Side-chain replacements in a nanobody against Campylobacter ribonuclease P protein

The starting design is a nanobody (VHH) modelled against the protein component of Campylobacter ribonuclease P.

Starting nanobody: QLQLVESGGGLVQAGGSLRLSCTASGFSLYMGWFRQGPGKEREFVASINTHNGEAYYADSVKGRFTISRDNAKNTLYLQMNSLKSEDTAVYYCATPKYYDDTIEDPSYYDYWGKGTRVTVSS

Target: MAKYARIRLNAEFSTIYKNAKKWHCEHASVYFLANENELKFAPVASKKIGNAIKRNKAKRRLRAVFASLYPKLKNGSYIITAKQSLISAPFSDLSKNLIWSISKIGAFK

A model of the two together, with the target as the first chain:
């Protein structure tokens, strides 16, 4: 099963945010920029989420859901931005949010 | 490589205003302003997330300085009001190569302009 790479470059984030399709749900926002040759992901938690502990928790929860979904996703770059409510959301609700968002931006295979 | 060019520095009286500009040769998510006063280490002034407009300021400039960005021109601005003599410094525009939540530490920034000098006279 193919793995995905991490989005790390500051310029790469800027490009994706500028050009991506996007969908905003209760717990997260999903940005998708199609690219046939790669599958990349970054979880994002801004300082609005809270301190470093809360931000790391948010990122871990996003990584866990993405790990369950990525085999079904079109190639491209995915940025998923946590909203404050993500930290306390049931895992099933976060999963439903991301599945819905990915469906709405047309990113399922 | 990303290139950053600052402009707008000069001599201004205390209480006055200046607007600094930084033109970037490429796209960057986080951009910031730093300054280095005489005999001092480089210090954080302000940063902005160019996607959502969230701005962060050093305590010493909060309420007086405003960072902003024109996405179409890929240009970063620093509006400096109510200037004080302690604001005298060379001001640098900077951006990191890699995304990181730590925005106030100059060691995380990889691309720097040559700086523009601001002198505040009493």
């Amino acid at each position: 099963m193919a793995k995905y790479a991490r989005i790390r470059l500051n310029a790469e984030f800027s490009t994706i945010y500028k050009n991506a399709k996007k969908w905003h749900c209760e717990h997260a926002s999903v940005y998708f920029l199609a690219n046939e040759n790669e599958l990349k992901f970054a979880p994002v938690a801004s300082k609005k989420i809270g301190n470093a502990i809360k931000r790391n928790k948010a990122k871990r929860r996003l990584r866990a859901v993405f790990a369950s979904l990525y085999p079904k996703l079109k190639n491209g770059s995915y940025i998923i931005t946590a909203k404050q409510s993500l930290i306390s959301a049931p895992f099933s609700d976060l999963s439903k949010n991301l599945i819905w968002s990915i469906s709405k931006i047309g990113a399922f295979k | 490589q990303l290139q950053l060019v600052e402009s707008g520095g000069g001599l201004v009286q205390a209480g006055g205003s200046l607007r600094l500009s930084c033109t970037a040769s490429g796209f960057s998510l986080y951009m910031g302003w730093f300054r280095q006063g005489p005999g001092k280490e480089r210090e954080f002034v302000a940063s902005i997330n160019t996607h959502n407009g969230e701005a962060y300021y050093a305590d010493s400039v909060k309420g007086r300085f405003t960072i902003s960005r024109d996405n179409a021109k890929n240009t970063l601005y620093l509006q400096m009001n109510s200037l004080k003599s302690e604001d005298t410094a060379v001001y640098y525009c900077a951006t990191p190569k890699y995304y990181d939540d730590t925005i106030e530490d100059p060691s995380y920034y990889d691309y720097w302009g040559k700086g523009t000098r601001v002198t505040v006279s009493s």

All structures here are predictions, and every effect on binding is computed from them, not measured. Residues are numbered sequentially along each chain, without an antibody scheme.

Binder residues 27–30 lie along the target helix bearing N10, F13, S14 and Y17, while binder residues 95–99 meet target R8, L9, N10 and F13. Binder H51 rests on target Y17 and Y31, and the binder's acidic E54, D101 and E104 pair with a basic target patch of K47, K48, R55 and K59. Each candidate is compared with the parent sequence, the best design so far, and its replacements carry forward only where stated.

Binder F27 rests on target K18, and binder Y98 on target R8 and L9. What do F27H and Y98W do together?

Result: Computed binding is essentially unchanged. Both new rings keep the same partners, suggesting that these sites tolerate some other aromatics, although binder T95 loses its hydrogen bond to target N10.

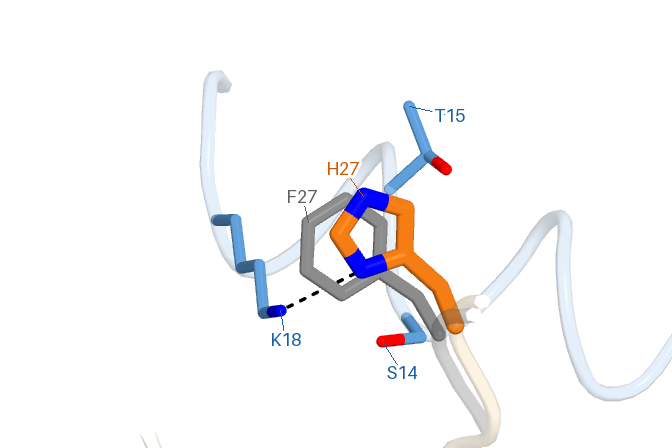
F27H near target S14, T15 and K18, with the old side chain gray, the new one orange and target residues blue. Here and below, any dashes link polar atoms that lie close in one sampled model; the description keeps to bonds found in a majority of the models.

Binder P96 touches target N10 and hydrogen-bonds to it through the backbone; binder Y99 pairs backbones with target R8 and leans on F13. What follows from P96N with Y99Q?

Result: Computed binding falls sharply, and no reliable pose emerges. Losing proline's rigidity, tyrosine's ring or both may unsettle the loop.

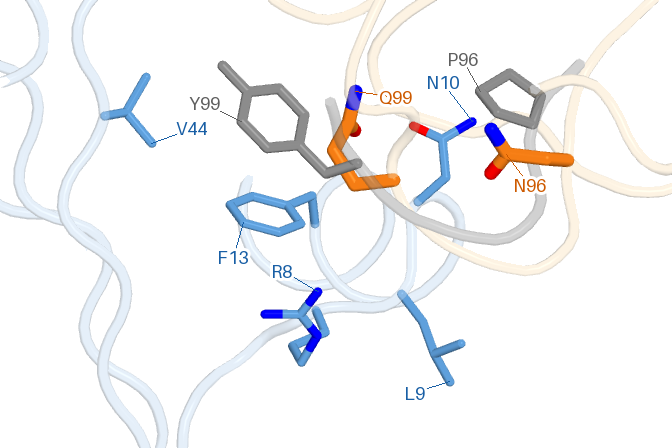
P96N and Y99Q, overlaid on the parent's pose, near target R8, N10 and F13.

The backbone of binder Y30 hydrogen-bonds to target N10, and binder Y56 lies against target K47. How do Y30L and Y56T fare?

Result: The predicted effect is positive, and this candidate becomes the parent sequence. L30 keeps the backbone bond, and T56 hydrogen-bonds to K47. Binder Y99 gains contact with N10, while binder E54 eases off target K48. A small hydroxyl side chain may suit the lysine, but either replacement could be responsible.

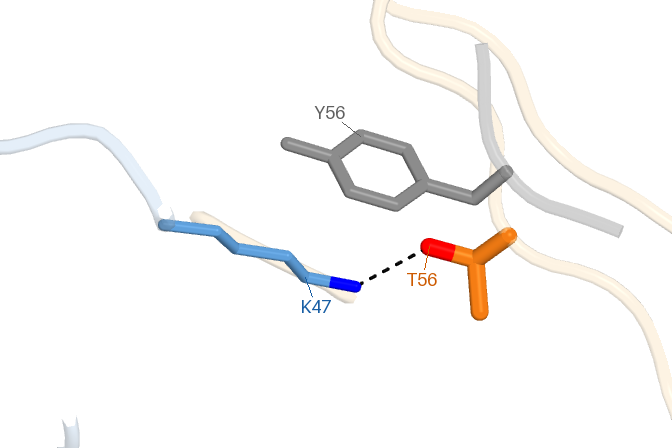
Y56T beside target K47.

Binder E54 now only grazes target S46–K48, while binder Y98 and Y99 cover target R8–N10 and F13. What happens with E54Q, Y98H and Y99L?

Result: The predicted effect is strongly negative. The nanobody cannot be placed with confidence, so blaming the lost tyrosine packing is only an inference.

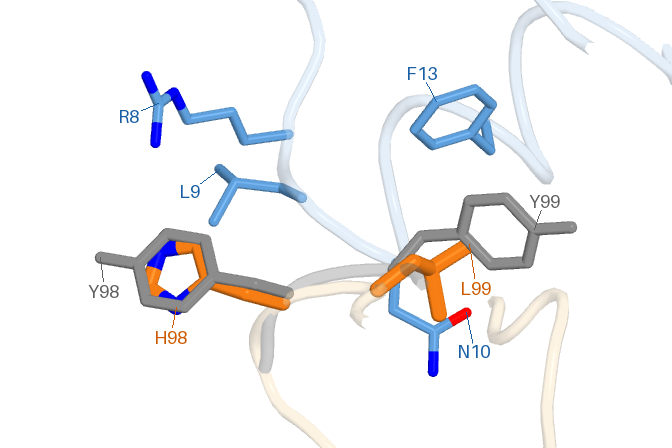
Y98H and Y99L near target R8, L9, N10 and F13.

Binder L30 bonds to target N10 through its backbone, and binder Y99 sits against target N10 and F13. What about L30W with Y99F?

Result: Computed binding goes down, leaving the pose uncertain. Tryptophan may be too bulky, or the tyrosine hydroxyl may matter.

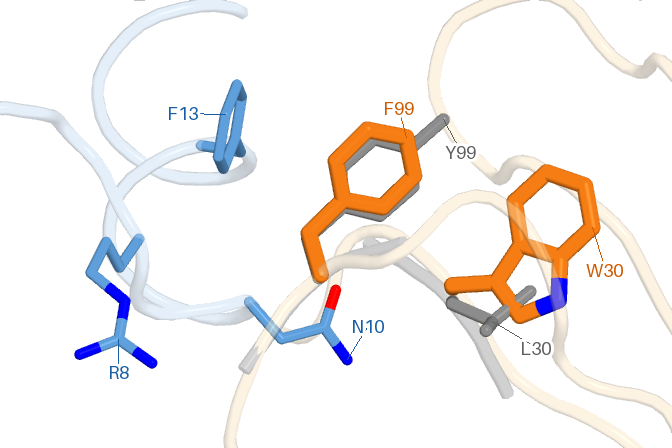
L30W and Y99F near target R8, N10 and F13.

Binder L30 meets target N10, binder Y98 covers target R8 and L9, and binder D101 forms salt bridges with target R55 and K59. How does a candidate with L30S, Y98L and D101W compare?

Result: There is a large drop in computed binding, with no dependable pose. Removing a ring at 98 and a complementary charge at 101 could both contribute.

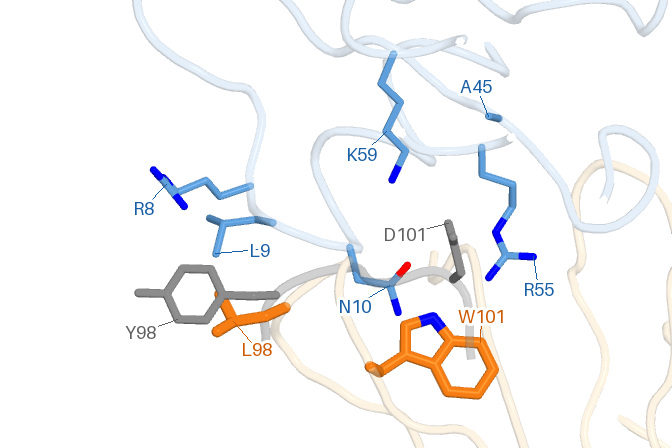
Y98L and D101W near target R8, L9, R55 and K59.

Binder S107 makes no lasting contact with the target. What does S107K do?

Result: Computed binding goes up sharply, and K107 joins the parent sequence. The lysine makes no lasting contact either, and the links from binder T95 to target N10 and binder D101 to target K59 disappear. The contacts do not explain this gain.

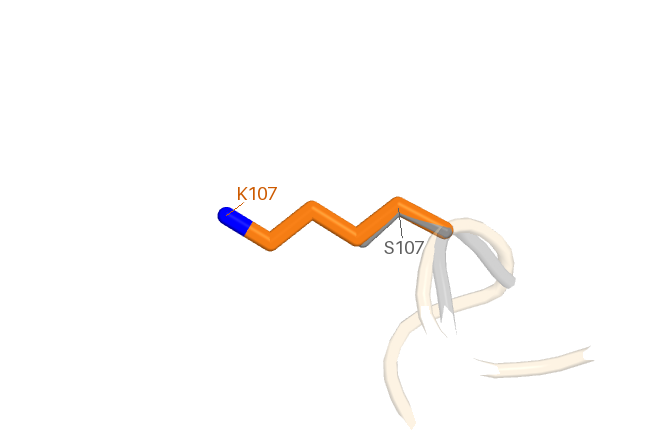
S107K, with no target residue near enough to draw.

Binder L29 nestles against target F13, S14 and Y17 and makes backbone hydrogen bonds with N10; binder E54 now hydrogen-bonds to target S46. What is the effect of L29F with E54D?

Result: The predicted effect is negative. F29 retains the packing but loses the bonds to N10. D54 forms a salt bridge with target K48, and binder D101 switches from target R55 to K59. The larger ring at 29 may push the backbone out of position.

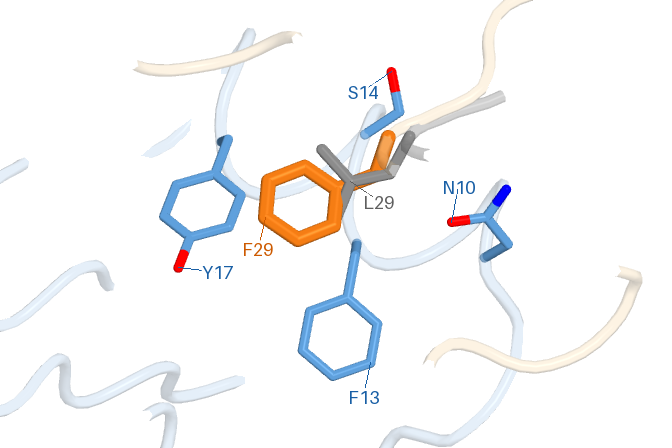
L29F among target N10, F13, S14 and Y17.

Binder L29, P96 and K97 all hold target N10 through their backbones, and K97 also touches target L9. What comes of L29M, P96L and K97Y?

Result: Computed binding drops steeply. No trustworthy pose remains, perhaps because several supports around N10 change at once.

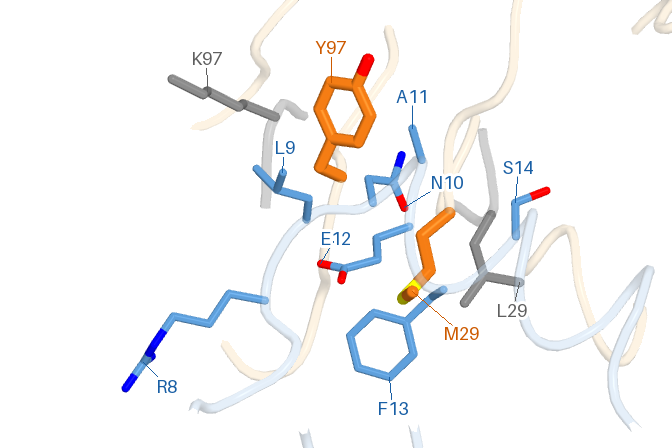
L29M and K97Y, overlaid on the parent's pose, along target R8–S14.

Binder Y99 pairs backbones with target R8 and lies against N10 and F13. How does Y99K alone perform?

Result: Computed binding declines. K99 keeps the R8 bond and F13 contact but no longer packs against N10. Neither does binder P96, and binder L29 loses a bond to N10. Tyrosine probably organizes this region better than flexible lysine.

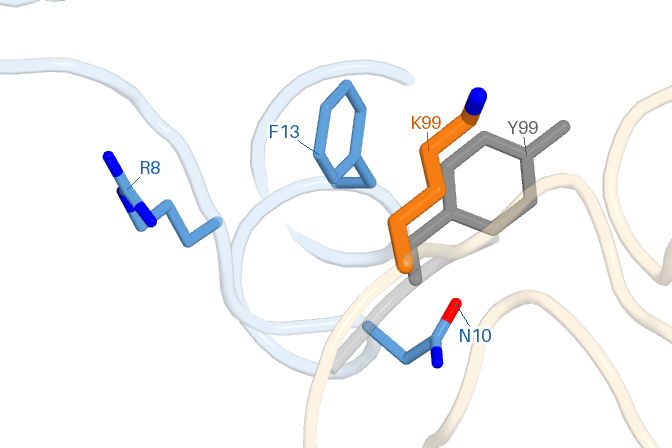
Y99K beside target R8, N10 and F13.

Binder S28 hydrogen-bonds to target N10 and binder E54 to target S46, while binder Y108 has no steady target partner. What do S28G, E54D and Y108E bring?

Result: Computed binding goes up, and all three enter the parent sequence. G28 only brushes the target, E108 stays free of it, and D54 forms a salt bridge with target K48. Binder T102 and E104 engage target K47, while binder D101 leaves target R55 and binder F27 leaves target K18. Better pairing with the basic patch's lysines may help, but E54D also appeared in the setback with L29F and cannot take the credit alone.

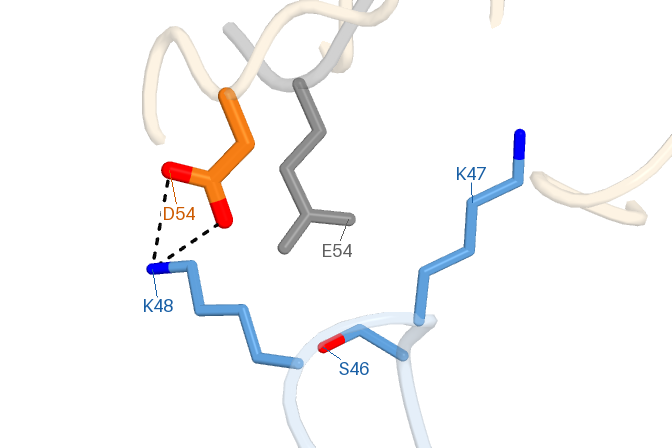
E54D near target S46, K47 and K48.

Binder G28 skims target N10, A11 and S14, binder Y98 covers target R8 and L9, and binder T102 touches target K47. What happens with G28L, Y98T and T102Q?

Result: A large negative effect is predicted. L28 presses against N10 and A11, T98 keeps only R8, and Q102 hydrogen-bonds to target R55. Despite new bonds elsewhere, binder L29 loses its backbone pairing with N10, and binder D54 its salt bridge. Crowding at 28 or reduced coverage at 98 may be responsible.

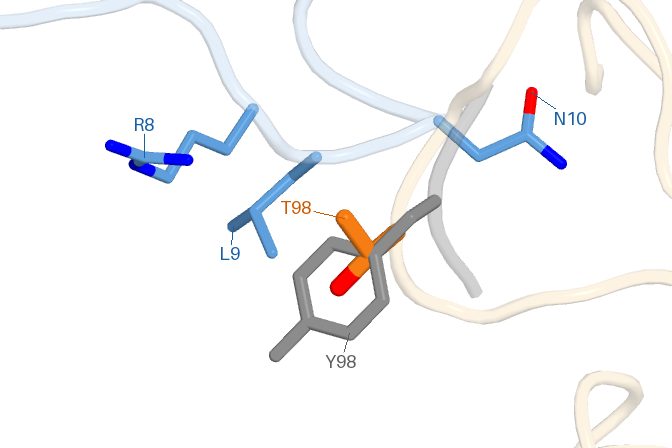
Y98T beside target R8, L9 and N10.

Binder T95 again hydrogen-bonds to target N10, binder Y98 lies over target R8 and L9, and binder D101 scarcely reaches target A45–K47. How do T95V, Y98R and D101E fare?

Result: Computed binding goes down. V95 cannot make the side-chain hydrogen bond, and R98 puts a positive charge near R8. These costs may outweigh E101's new contacts with A45 and its salt bridge to target K59.

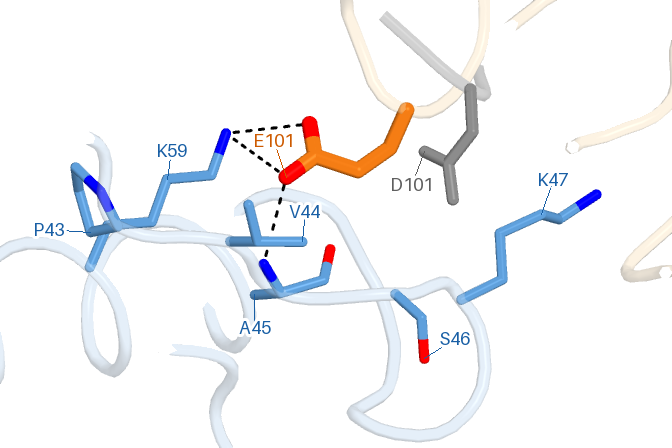
D101E near target A45, S46, K47 and K59.

Binder T102 leans on target K47. What does T102E change?

Result: The predicted effect is about neutral, so the parent sequence stays. Binder E102 and D101 both gain salt bridges with target R55, but binder E104 loses its bridge to K47. The charge pairings appear to offset one another.

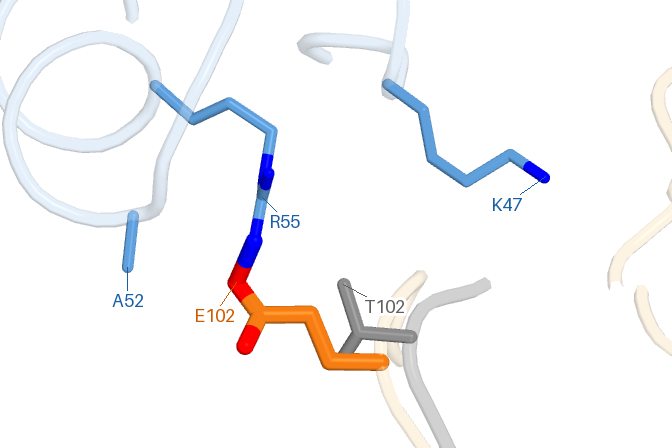
T102E near target K47, A52 and R55.

Binder L30 has its backbone bond to target N10, while binder H51 touches target Y17 and Y31 and hydrogen-bonds to the latter. What follows from L30H with H51L?

Result: Computed binding decreases. H30 preserves the backbone bond, but L51 keeps only Y17, and binder E104 parts from target K47. Leucine's inability to hydrogen-bond with Y31 is a plausible cause, though it is not tested separately.

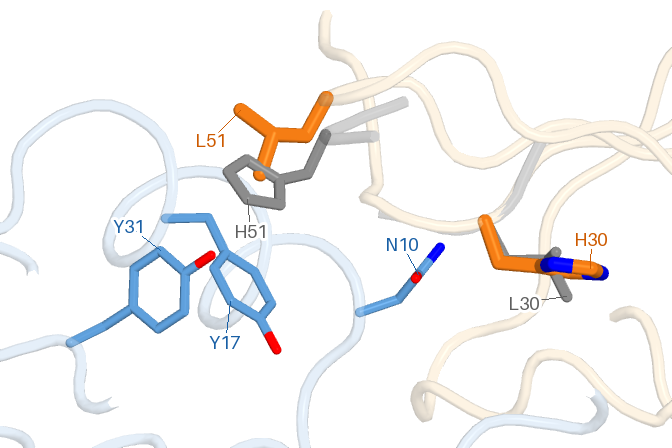
L30H and H51L near target N10, Y17 and Y31.

Binder D101 makes only glancing contact with target A45, S46 and K47. What does D101W do on its own?

Result: Computed binding goes far down, even though tryptophan packs against all three and target R55. A bulky, uncharged ring probably suits these basic surroundings less well than a small acid.

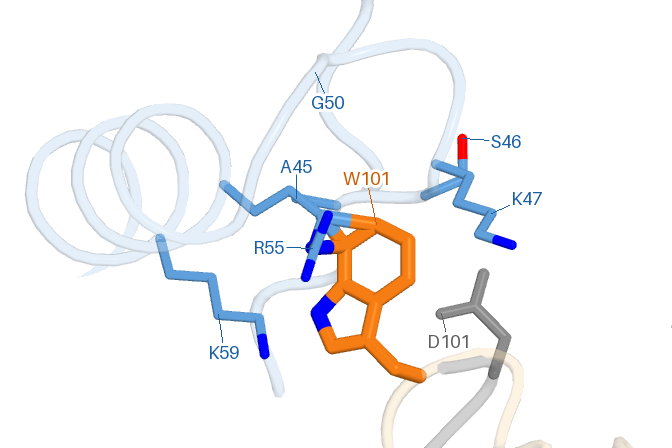
D101W among target A45, S46, K47, R55 and K59.

The best design overall carries S28G, Y30L, E54D, Y56T, S107K and Y108E. Its computed binding is far above that of the start, and its interface is predicted with confidence.

Final nanobody: QLQLVESGGGLVQAGGSLRLSCTASGFGLLMGWFRQGPGKEREFVASINTHNGDATYADSVKGRFTISRDNAKNTLYLQMNSLKSEDTAVYYCATPKYYDDTIEDPKEYDYWGKGTRVTVSS

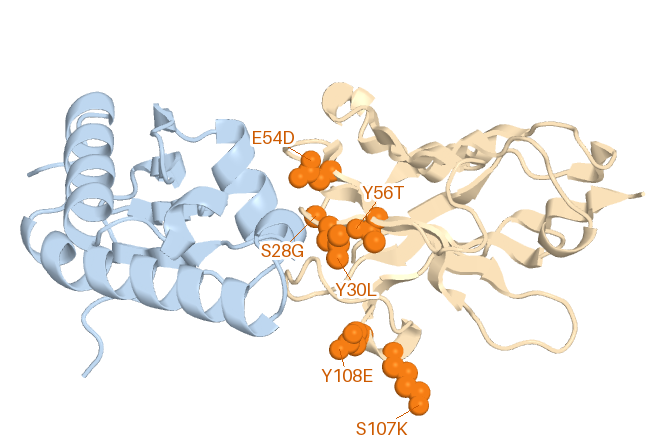
The final complex, with the target pale blue, the binder pale orange and side chains that differ from the start as orange spheres.

The predictions favor a binder that surrounds target N10 with hydrogen bonds, from the backbones of L29, L30, P96 and K97 and from T95. Around that core, they favor leucine at binder position 29 against target F13, S14 and Y17, a large aromatic at 98 over target R8 and L9, tyrosine at 99 against target N10 and F13, and a hydrogen-bonding ring at 51 facing target Y31. Near the basic patch they favor acids, with binder D54 pairing with target K48, binder E104 with target K47, and aspartate kept at 101. Lysine at binder position 107 is favored for reasons the contacts leave open.

The predictions argue most directly against tryptophan at 101 and lysine at 99. More tentatively, since these replacements came in groups, they discourage extra bulk at 28 or 29, loss of P96, and a small or positively charged side chain at 98.